# Fitting a minibinder to ribonuclease VapC

The binder covers a helix of the bacterial ribonuclease VapC, where acidic side chains lie beside a hydrophobic patch, along with nearby loops.

Target sequence: MKLVDTSSWVEYLRDRESEAGDTVEVLVLSGEAAWCDITLVELWQGVRGAREKRELAAMEDEIEHVPVDATVWRLASKLALRSREKGLTVPLSDLVIAACAVAHGLELEHCDKHFDALLPLAKAL

Starting binder, 88 residues: NRKPGEKLTPEEIEQLEQSIASRKAYIETANELIAELRGEIARLKKEGTPEAKAKIAKDRKRIKFFQRKIKETEEAIAAIRKELAESQ

Co-folded model of the target and the binder:
Amino acid sequence: MKLVDTSSWVEYLRDRESEAGDTVEVLVLSGEAAWCDITLVELWQGVRGAREKRELAAMEDEIEHVPVDATVWRLASKLALRSREKGLTVPLSDLVIAACAVAHGLELEHCDKHFDALLPLAKAL
Amino acid sequence: NRKPGEKLTPEEIEQLEQSIASRKAYIETANELIAELRGEIARLKKEGTPEAKAKIAKDRKRIKFFQRKIKETEEAIAAIRKELAESQ
């Protein structure tokens, strides 16, 4: 099972014949795709039209939800401080998603370079 | 970085076995998509239009991508199995 970031979900949902979209397609069809609720909020922010709303709503019932629990929030807070100490400026959502993946022992599927720096920092905490 | 010969906990063993199962499911699904793309290529070859030829080229790129991902995933499974064997 992999946690999938917003960037890779967008590739899949927009039906891009990209490598990221193809990877997510296999994860969804194999039952190995997961998201956390902050990713779901970001996807709802970008949804357009009735068809996309129905598709995203159907996916909420099918895709595994990984909890953003107290452990995730504490790790995200530590990661926020650590990333600033390293000179990284990253969105709040990327901090929470990276912390969620590490706290639950999941690999992260993404196409956002922020995670290349964030994931090692989170694992060291 | 686990030292060679260090024993894994029962929880670590279960996590590695679950990781193998997840990767196997990924490979099975990727092979099914490759088979579907090969069937589509065979059908498109009979059309001969510029649109069909362009789709064939895209489908071939996707097959090569899935084949690469399958190989990487098989290598990851082999590495996990080696770790499990060395922990026993």
């Amino acid at each position: 099972m992999k946690l999938v970031d917003t960037s890779s979900w967008v590739e899949y949902l927009r039906d891009r014949e990209s490598e990221a979209g193809d990877t997510v397609e296999v994860l969804v069809l194999s039952g190995e795709a997961a998201w956390c609720d902050i990713t779901l909020v970001e996807l709802w922010q970008g949804v357009r039209g009735a068809r996309e709303k129905r598709e995203l709503a159907a996916m909420e019932d099918e895709i595994e939800h990984v909890p953003v629990d107290a452990t995730v929030w504490r790790l995200a807070s530590k990661l926020a401080l650590r990333s600033r100490e390293k000179g990284l400026t990253v969105p709040l959502s990327d901090l929470v998603i990276a912390a969620c993946a590490v706290a639950h022992g999941l690999e992260l599927e993404h196409c956002d370079k922020h995670f290349d720096a964030l994931l090692p920092l989170a694992k060291a905490l | 970085n686990r030292k060679p010969g260090e024993k894994l906990t029962p929880e670590e063993i279960e996590q590695l076995e679950q990781s193998i199962a997840s990767r196997k499911a990924y490979i099975e699904t990727a092979n099914e998509l490759i088979a579907e793309l090969r069937g589509e290529i065979a059908r498109l070859k009979k059309e001969g239009t510029p649109e069909a030829k362009a789709k064939i080229a895209k489908d071939r790129k996707r097959i090569k991508f899935f084949q690469r991902k399958i190989k990487e995933t098989e290598e990851a499974i082999a590495a996990i199995r080696k770790e499990l064997a060395e922990s026993q």

Every structure here, and every verdict on whether binding rises, falls or holds, comes from computation rather than measurement. Each step makes substitutions in the template, the best binder so far, and is compared with it.

## The two binder helices

Problem: What do T29Y in helix 1 and K69H in helix 2 do?

Solution: The variant underperforms badly in silico, with no reliable placement. T29 nestles among target V26, L29 and S30, where tyrosine may be too bulky. K69 only grazes target T23, but its share is untested.

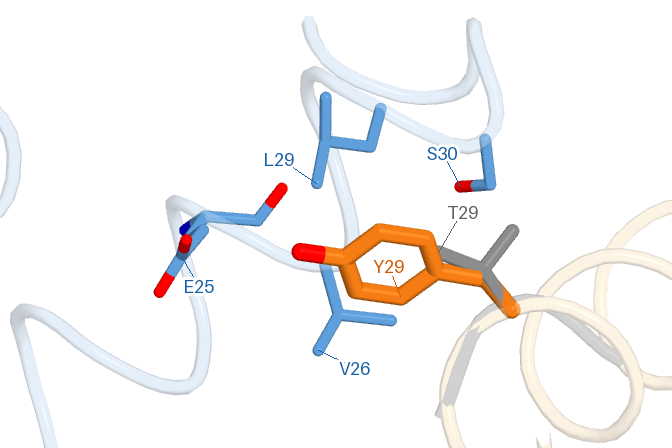
T29Y overlaid on the earlier pose near target V26, L29 and S30, with the old side chain gray, the new orange and the target blue. Throughout, dashed lines are the polar contacts of just the one model drawn; only those that persist from model to model count as bonds in the text.

Problem: How do Y26M and A30I in helix 1 fare with F65S in helix 2?

Solution: They underperform heavily, and the model cannot dock them convincingly. Two rings go: Y26 from target V26 and L27, and F65 from target E19 and D22. Isoleucine may also crowd target V26, which A30 just reaches.

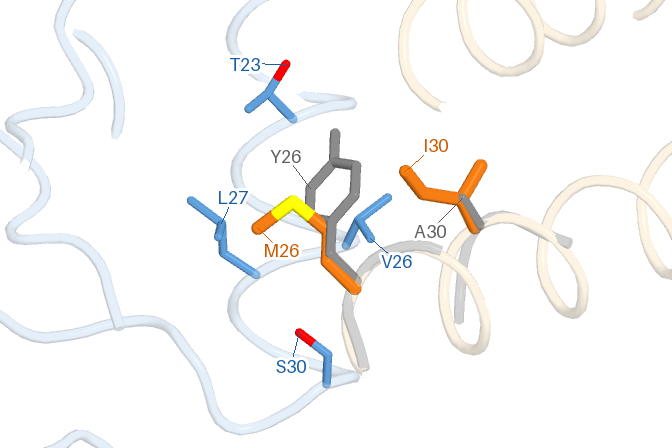
Y26M and A30I overlaid on the earlier pose near target V26 and L27.

Problem: What about S22V in helix 1 with F65E?

Solution: Again the variant greatly underperforms, its position uncertain. Valine lacks the hydroxyl that suits S22 to hydrogen bonding with target E32 and the M1 backbone. Glutamate would face target E19 and D22, probably repelling them.

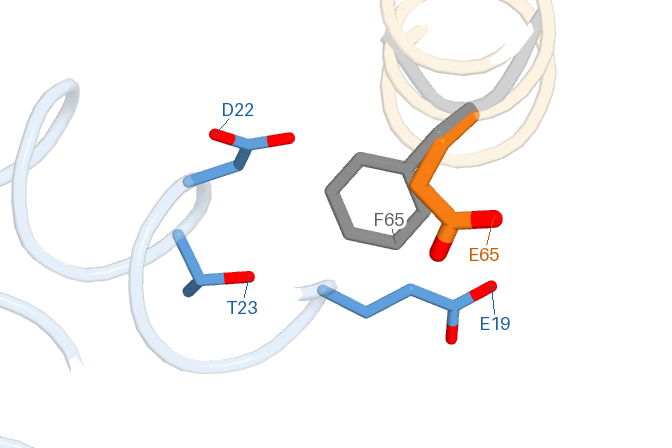
F65E overlaid on the earlier pose near target E19 and D22.

Problem: How does Y26F do alongside K61R and R62K in helix 2?

Solution: The trio outperforms by a wide margin in silico and becomes the template. F26 still covers target V26 and L27, a greasy surface that may prefer a ring without a hydroxyl. K62 keeps the salt bridges to target D22 and E25 and also lies against D22. Position 61 makes no lasting contact either way. No substitution can be credited alone.

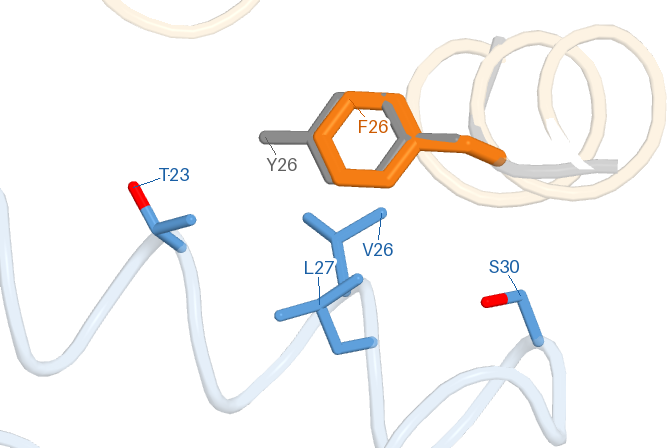
Y26F beside target V26 and L27.

## Binder positions 29, 62 and 65

Problem: What follows from Q15H and T29V in helix 1, plus K62R?

Solution: The combination underperforms sharply. V29 keeps threonine's neighbours, while H15 newly brushes target G105. R62 retains the salt bridges but loses the close fit against target D22. Binder K55 gains a bridge to target E17, and binder L33 leaves target L29.

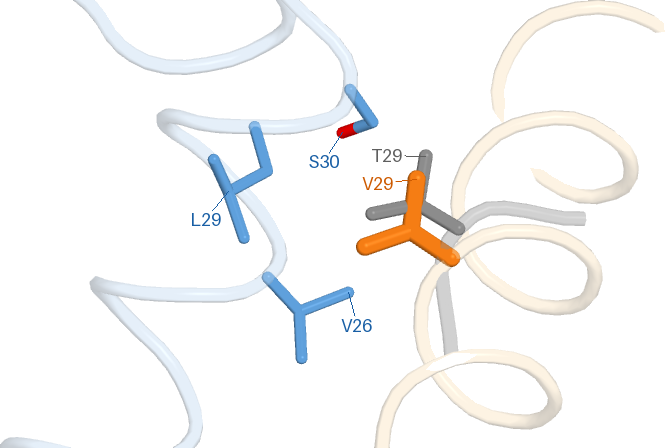
T29V beside target V26, L29 and S30.

Problem: And T29V with K62R alone?

Solution: This also falls far below the template, so the drop does not require Q15H. Contacts at 29 and 62 match the previous step. Valine resembles threonine in shape but lacks its hydroxyl, which may matter beside target S30.

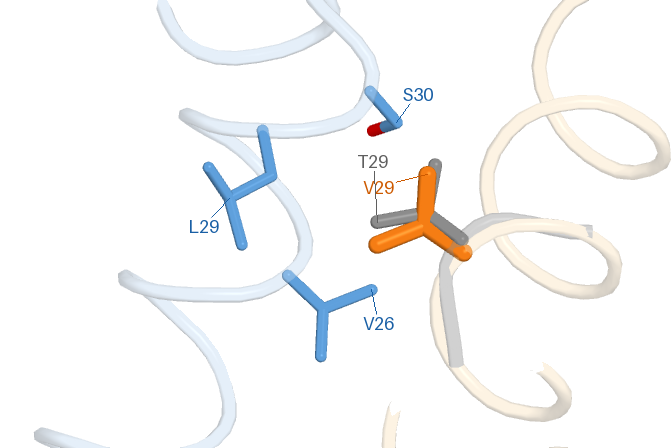
T29V near target V26, L29 and S30.

Problem: How do Q15H, T29V and F65H compare?

Solution: They underperform in silico. H65 trades phenylalanine's contact with target D22 for hydrogen bonds to target T23 and the E19 backbone. V29 stays put, H15 skims target H104 and G105, and binder K69 approaches the like-charged target K2.

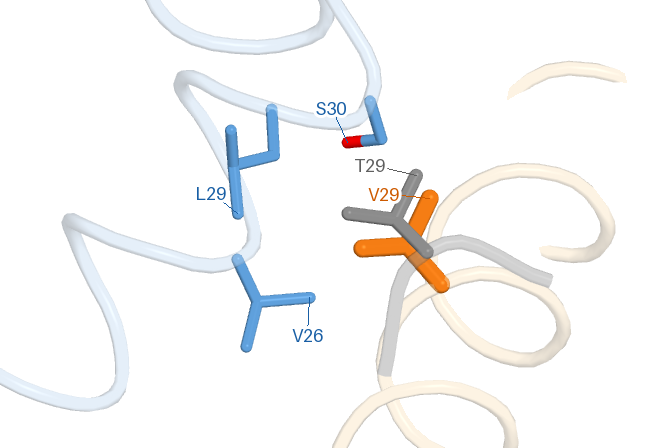
T29V facing target V26, L29 and S30.

Problem: What happens with just T29V and F65H?

Solution: The pair likewise underperforms. The H65 hydrogen bonds and the unfavourable lysine pairing recur, and binder S22 loses its bond to the target M1 backbone. New hydrogen bonds evidently need not improve predicted binding.

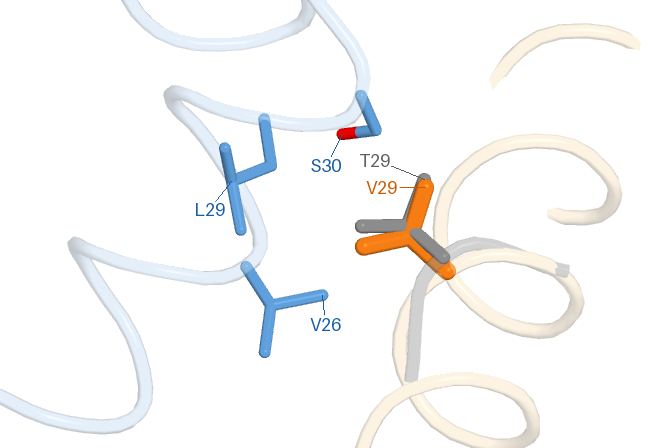
T29V with target V26, L29 and S30.

Problem: What if K62R is paired with F65H?

Solution: The variant underperforms severely and binds differently in the model. R62 abandons target D22 and E25 for L29, S30 and G31, while H65 moves to target V28 and E62. Together, the two residues seem to anchor helix 2 poorly.

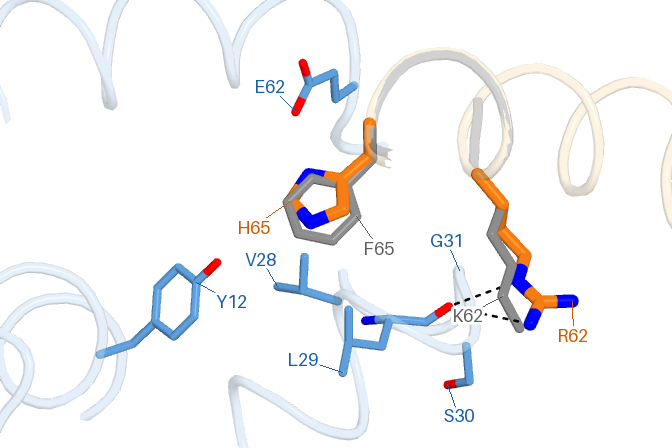
F65H and K62R near target V28, L29, S30 and E62, with the old binder overlaid on the new pose.

## Along helix 1 and beyond

Problem: How does helix 1 respond to A25Y and L33F?

Solution: It underperforms drastically, yielding no trustworthy complex. A25 lightly meets target S30 and E32, and L33 rests on target E25 and L29. Either site may lack room for a ring.

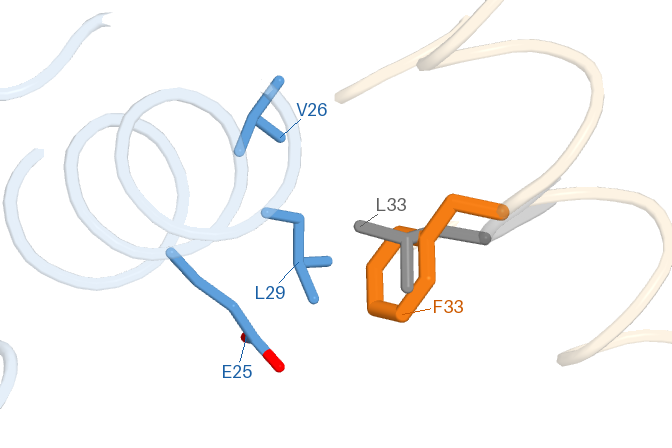
L33F near target E25, V26 and L29.

Problem: What do Q15H and E28V, both in helix 1, change?

Solution: The variant matches the template in silico and is not adopted. H15 gains contact with target G105, including a backbone hydrogen bond, without apparent benefit. Position 28 stays unengaged.

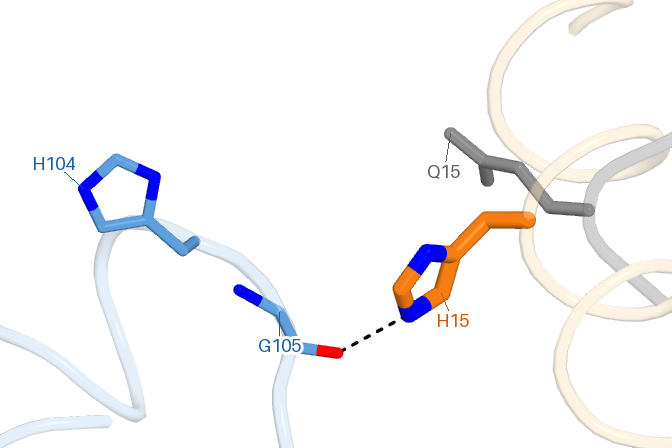
Q15H beside target H104 and G105.

Problem: How do L33V and F65W fare together?

Solution: They underperform by a long way, with no dependable placement. Valine may fall short of target E25 and L29, while tryptophan may overfill the space by target E19 and D22.

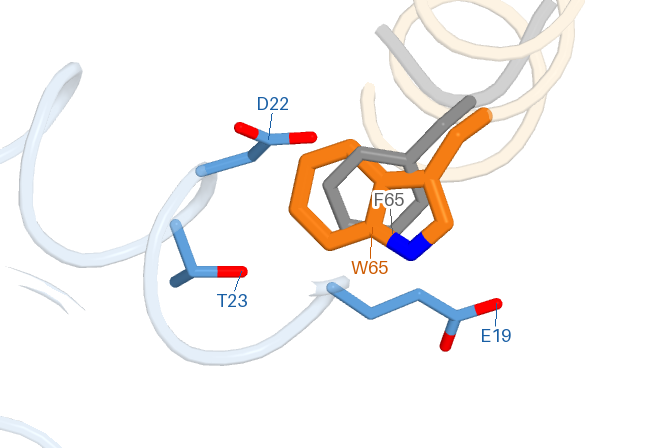
F65W near target E19, D22 and T23.

Problem: What about E36R in helix 1 and S87N in the terminal loop?

Solution: This pair outperforms in silico and becomes the template. Neither position touches the target steadily, before or after, so contacts do not explain it. Added positive charge might suit this acidic surface.

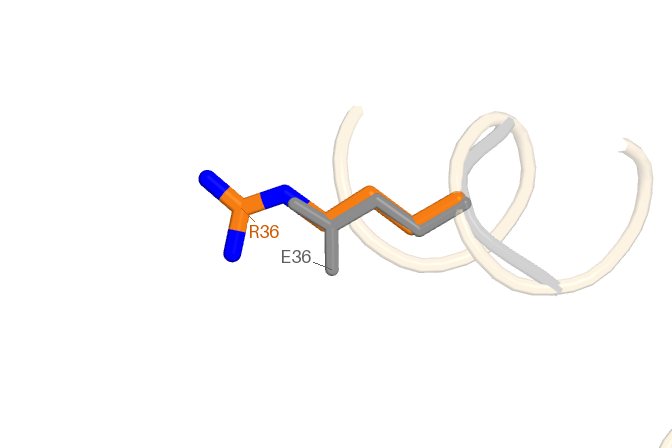
E36R, with no target residue close enough to draw.

## Helix 2 and the acidic patch

Problem: How does K62R do with F66L?

Solution: The variant outperforms the template and replaces it. R62 bridges target E17 and D22 instead of D22 and E25, and L66 only grazes target D22 and V26, where phenylalanine sat firmly. Binder A30 settles against target V26 and K55 bridges target E17. Meanwhile binder L33 loses its contacts, F65 leaves target D22, and K69 nears target K2. Given the earlier K62R variants, arginine's value appears to depend on its neighbours.

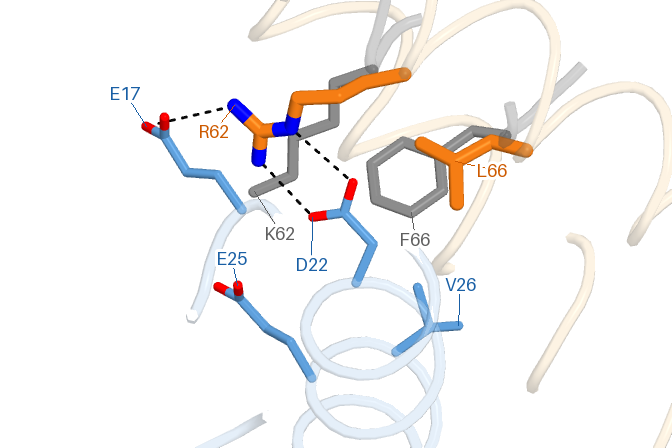
K62R and F66L near target E17, D22, E25 and V26.

Problem: What follows from R62H and F65L?

Solution: They underperform steeply, and docking becomes uncertain. Histidine, shorter and mostly neutral, probably cannot sustain the bridges to target E17 and D22. Leucine removes the flat ring from target E19.

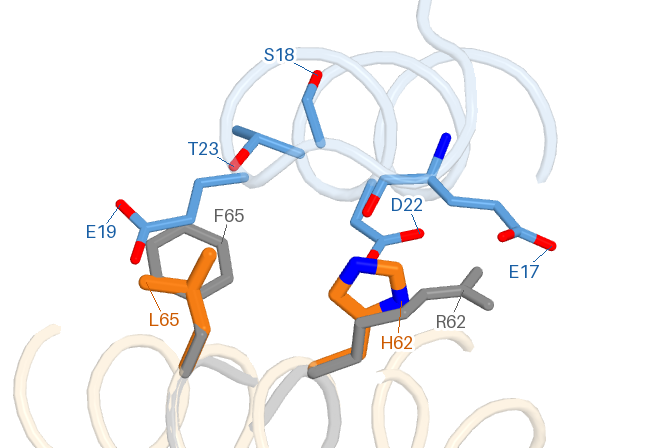
R62H and F65L overlaid on the earlier pose near target E17, E19 and D22.

## The hydrophobic patch and outer positions

Problem: How do F26R and helix 2's R68L compare?

Solution: The binder greatly underperforms in silico and shifts position. R26 leaves target V26 and L27 to bridge target D15 and D22. L68 cannot keep the salt bridge to target E19 and drifts toward target R54, E55 and A58. Both original anchors are lost.

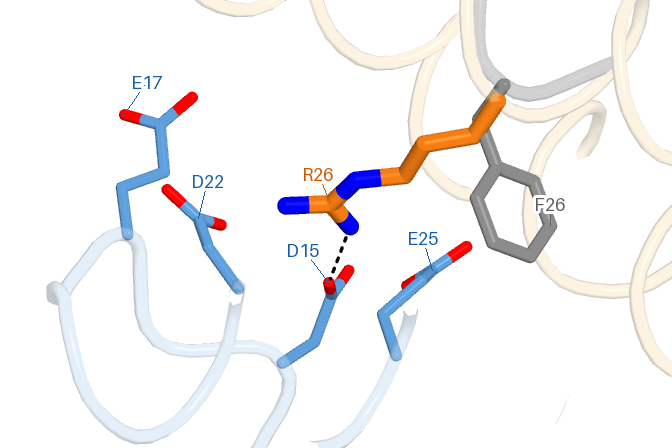
F26R near target D15, D22 and E25, with the old binder overlaid on the new pose.

Problem: What do A25L and F26Y do in helix 1?

Solution: They underperform, although L25 now presses against target S30 and Y26 keeps target V26 and L27. This fits a preference for phenylalanine, but leucine's bulk could equally be responsible.

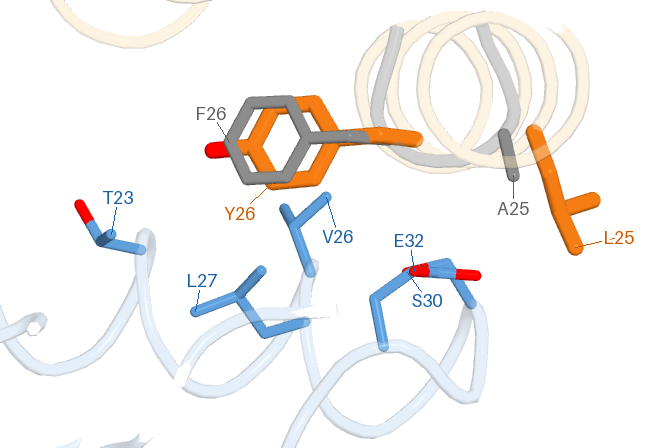
F26Y and A25L near target V26, L27, S30 and E32.

Problem: What about E14A in helix 1, R60E in helix 2 and N87S?

Solution: The variant performs about level with the template, which stays. None of these positions holds a target contact. Tolerating the return to serine hints that E36R mattered more than S87N.

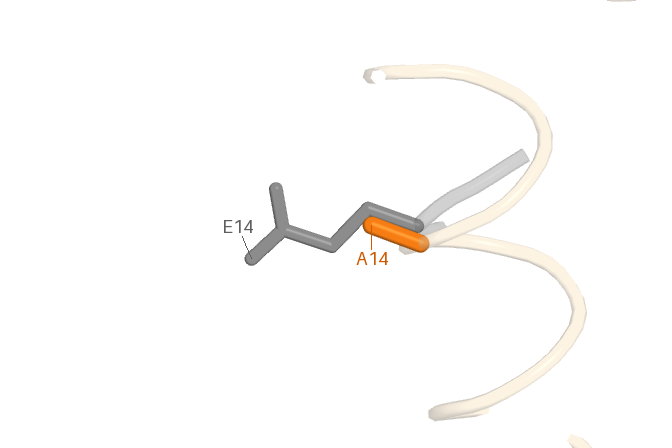
E14A, with no target residue close enough to draw.

## What VapC wants from a binder

The best design comes from the K62R and F66L step. It far outperforms the start in silico, with a confidently modelled interface, and carries Y26F, E36R, K61R, F66L and S87N, with position 62 back to arginine.

Final binder: NRKPGEKLTPEEIEQLEQSIASRKAFIETANELIARLRGEIARLKKEGTPEAKAKIAKDRRRIKFLQRKIKETEEAIAAIRKELAENQ

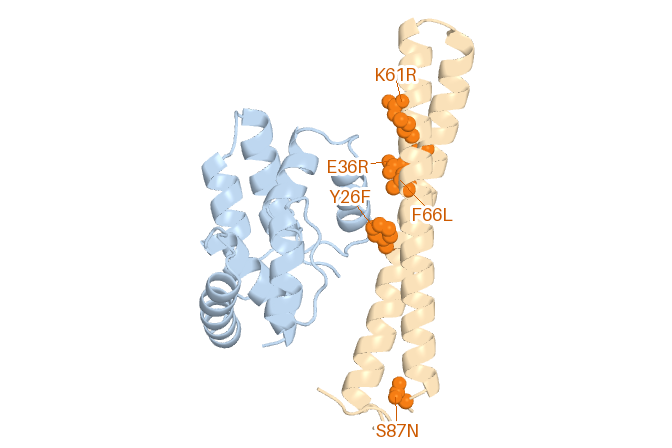
The final complex, target pale blue and binder pale orange, with side chains that differ from the start as orange spheres.

On helix 1, the predictions favor phenylalanine at 26 over target V26 and L27, threonine at 29 among target V26, L29 and S30, and alanines at 25 and 30. Binder S22 supplies hydrogen bonds to target M1 and E32, and binder R23 pairs with target E107.

On helix 2, they favor long, positive side chains at 55, 58, 62 and 68, facing target E17, D22 and E19. Phenylalanine suits 65, and leucine at 66 works alongside R62.

Because substitutions came in groups, the cautions are inferences: avoid bulky rings at 25, 29 and 33, valine at 29, charge at 26, replacing F65, and losing the positive charge at 62 or 68.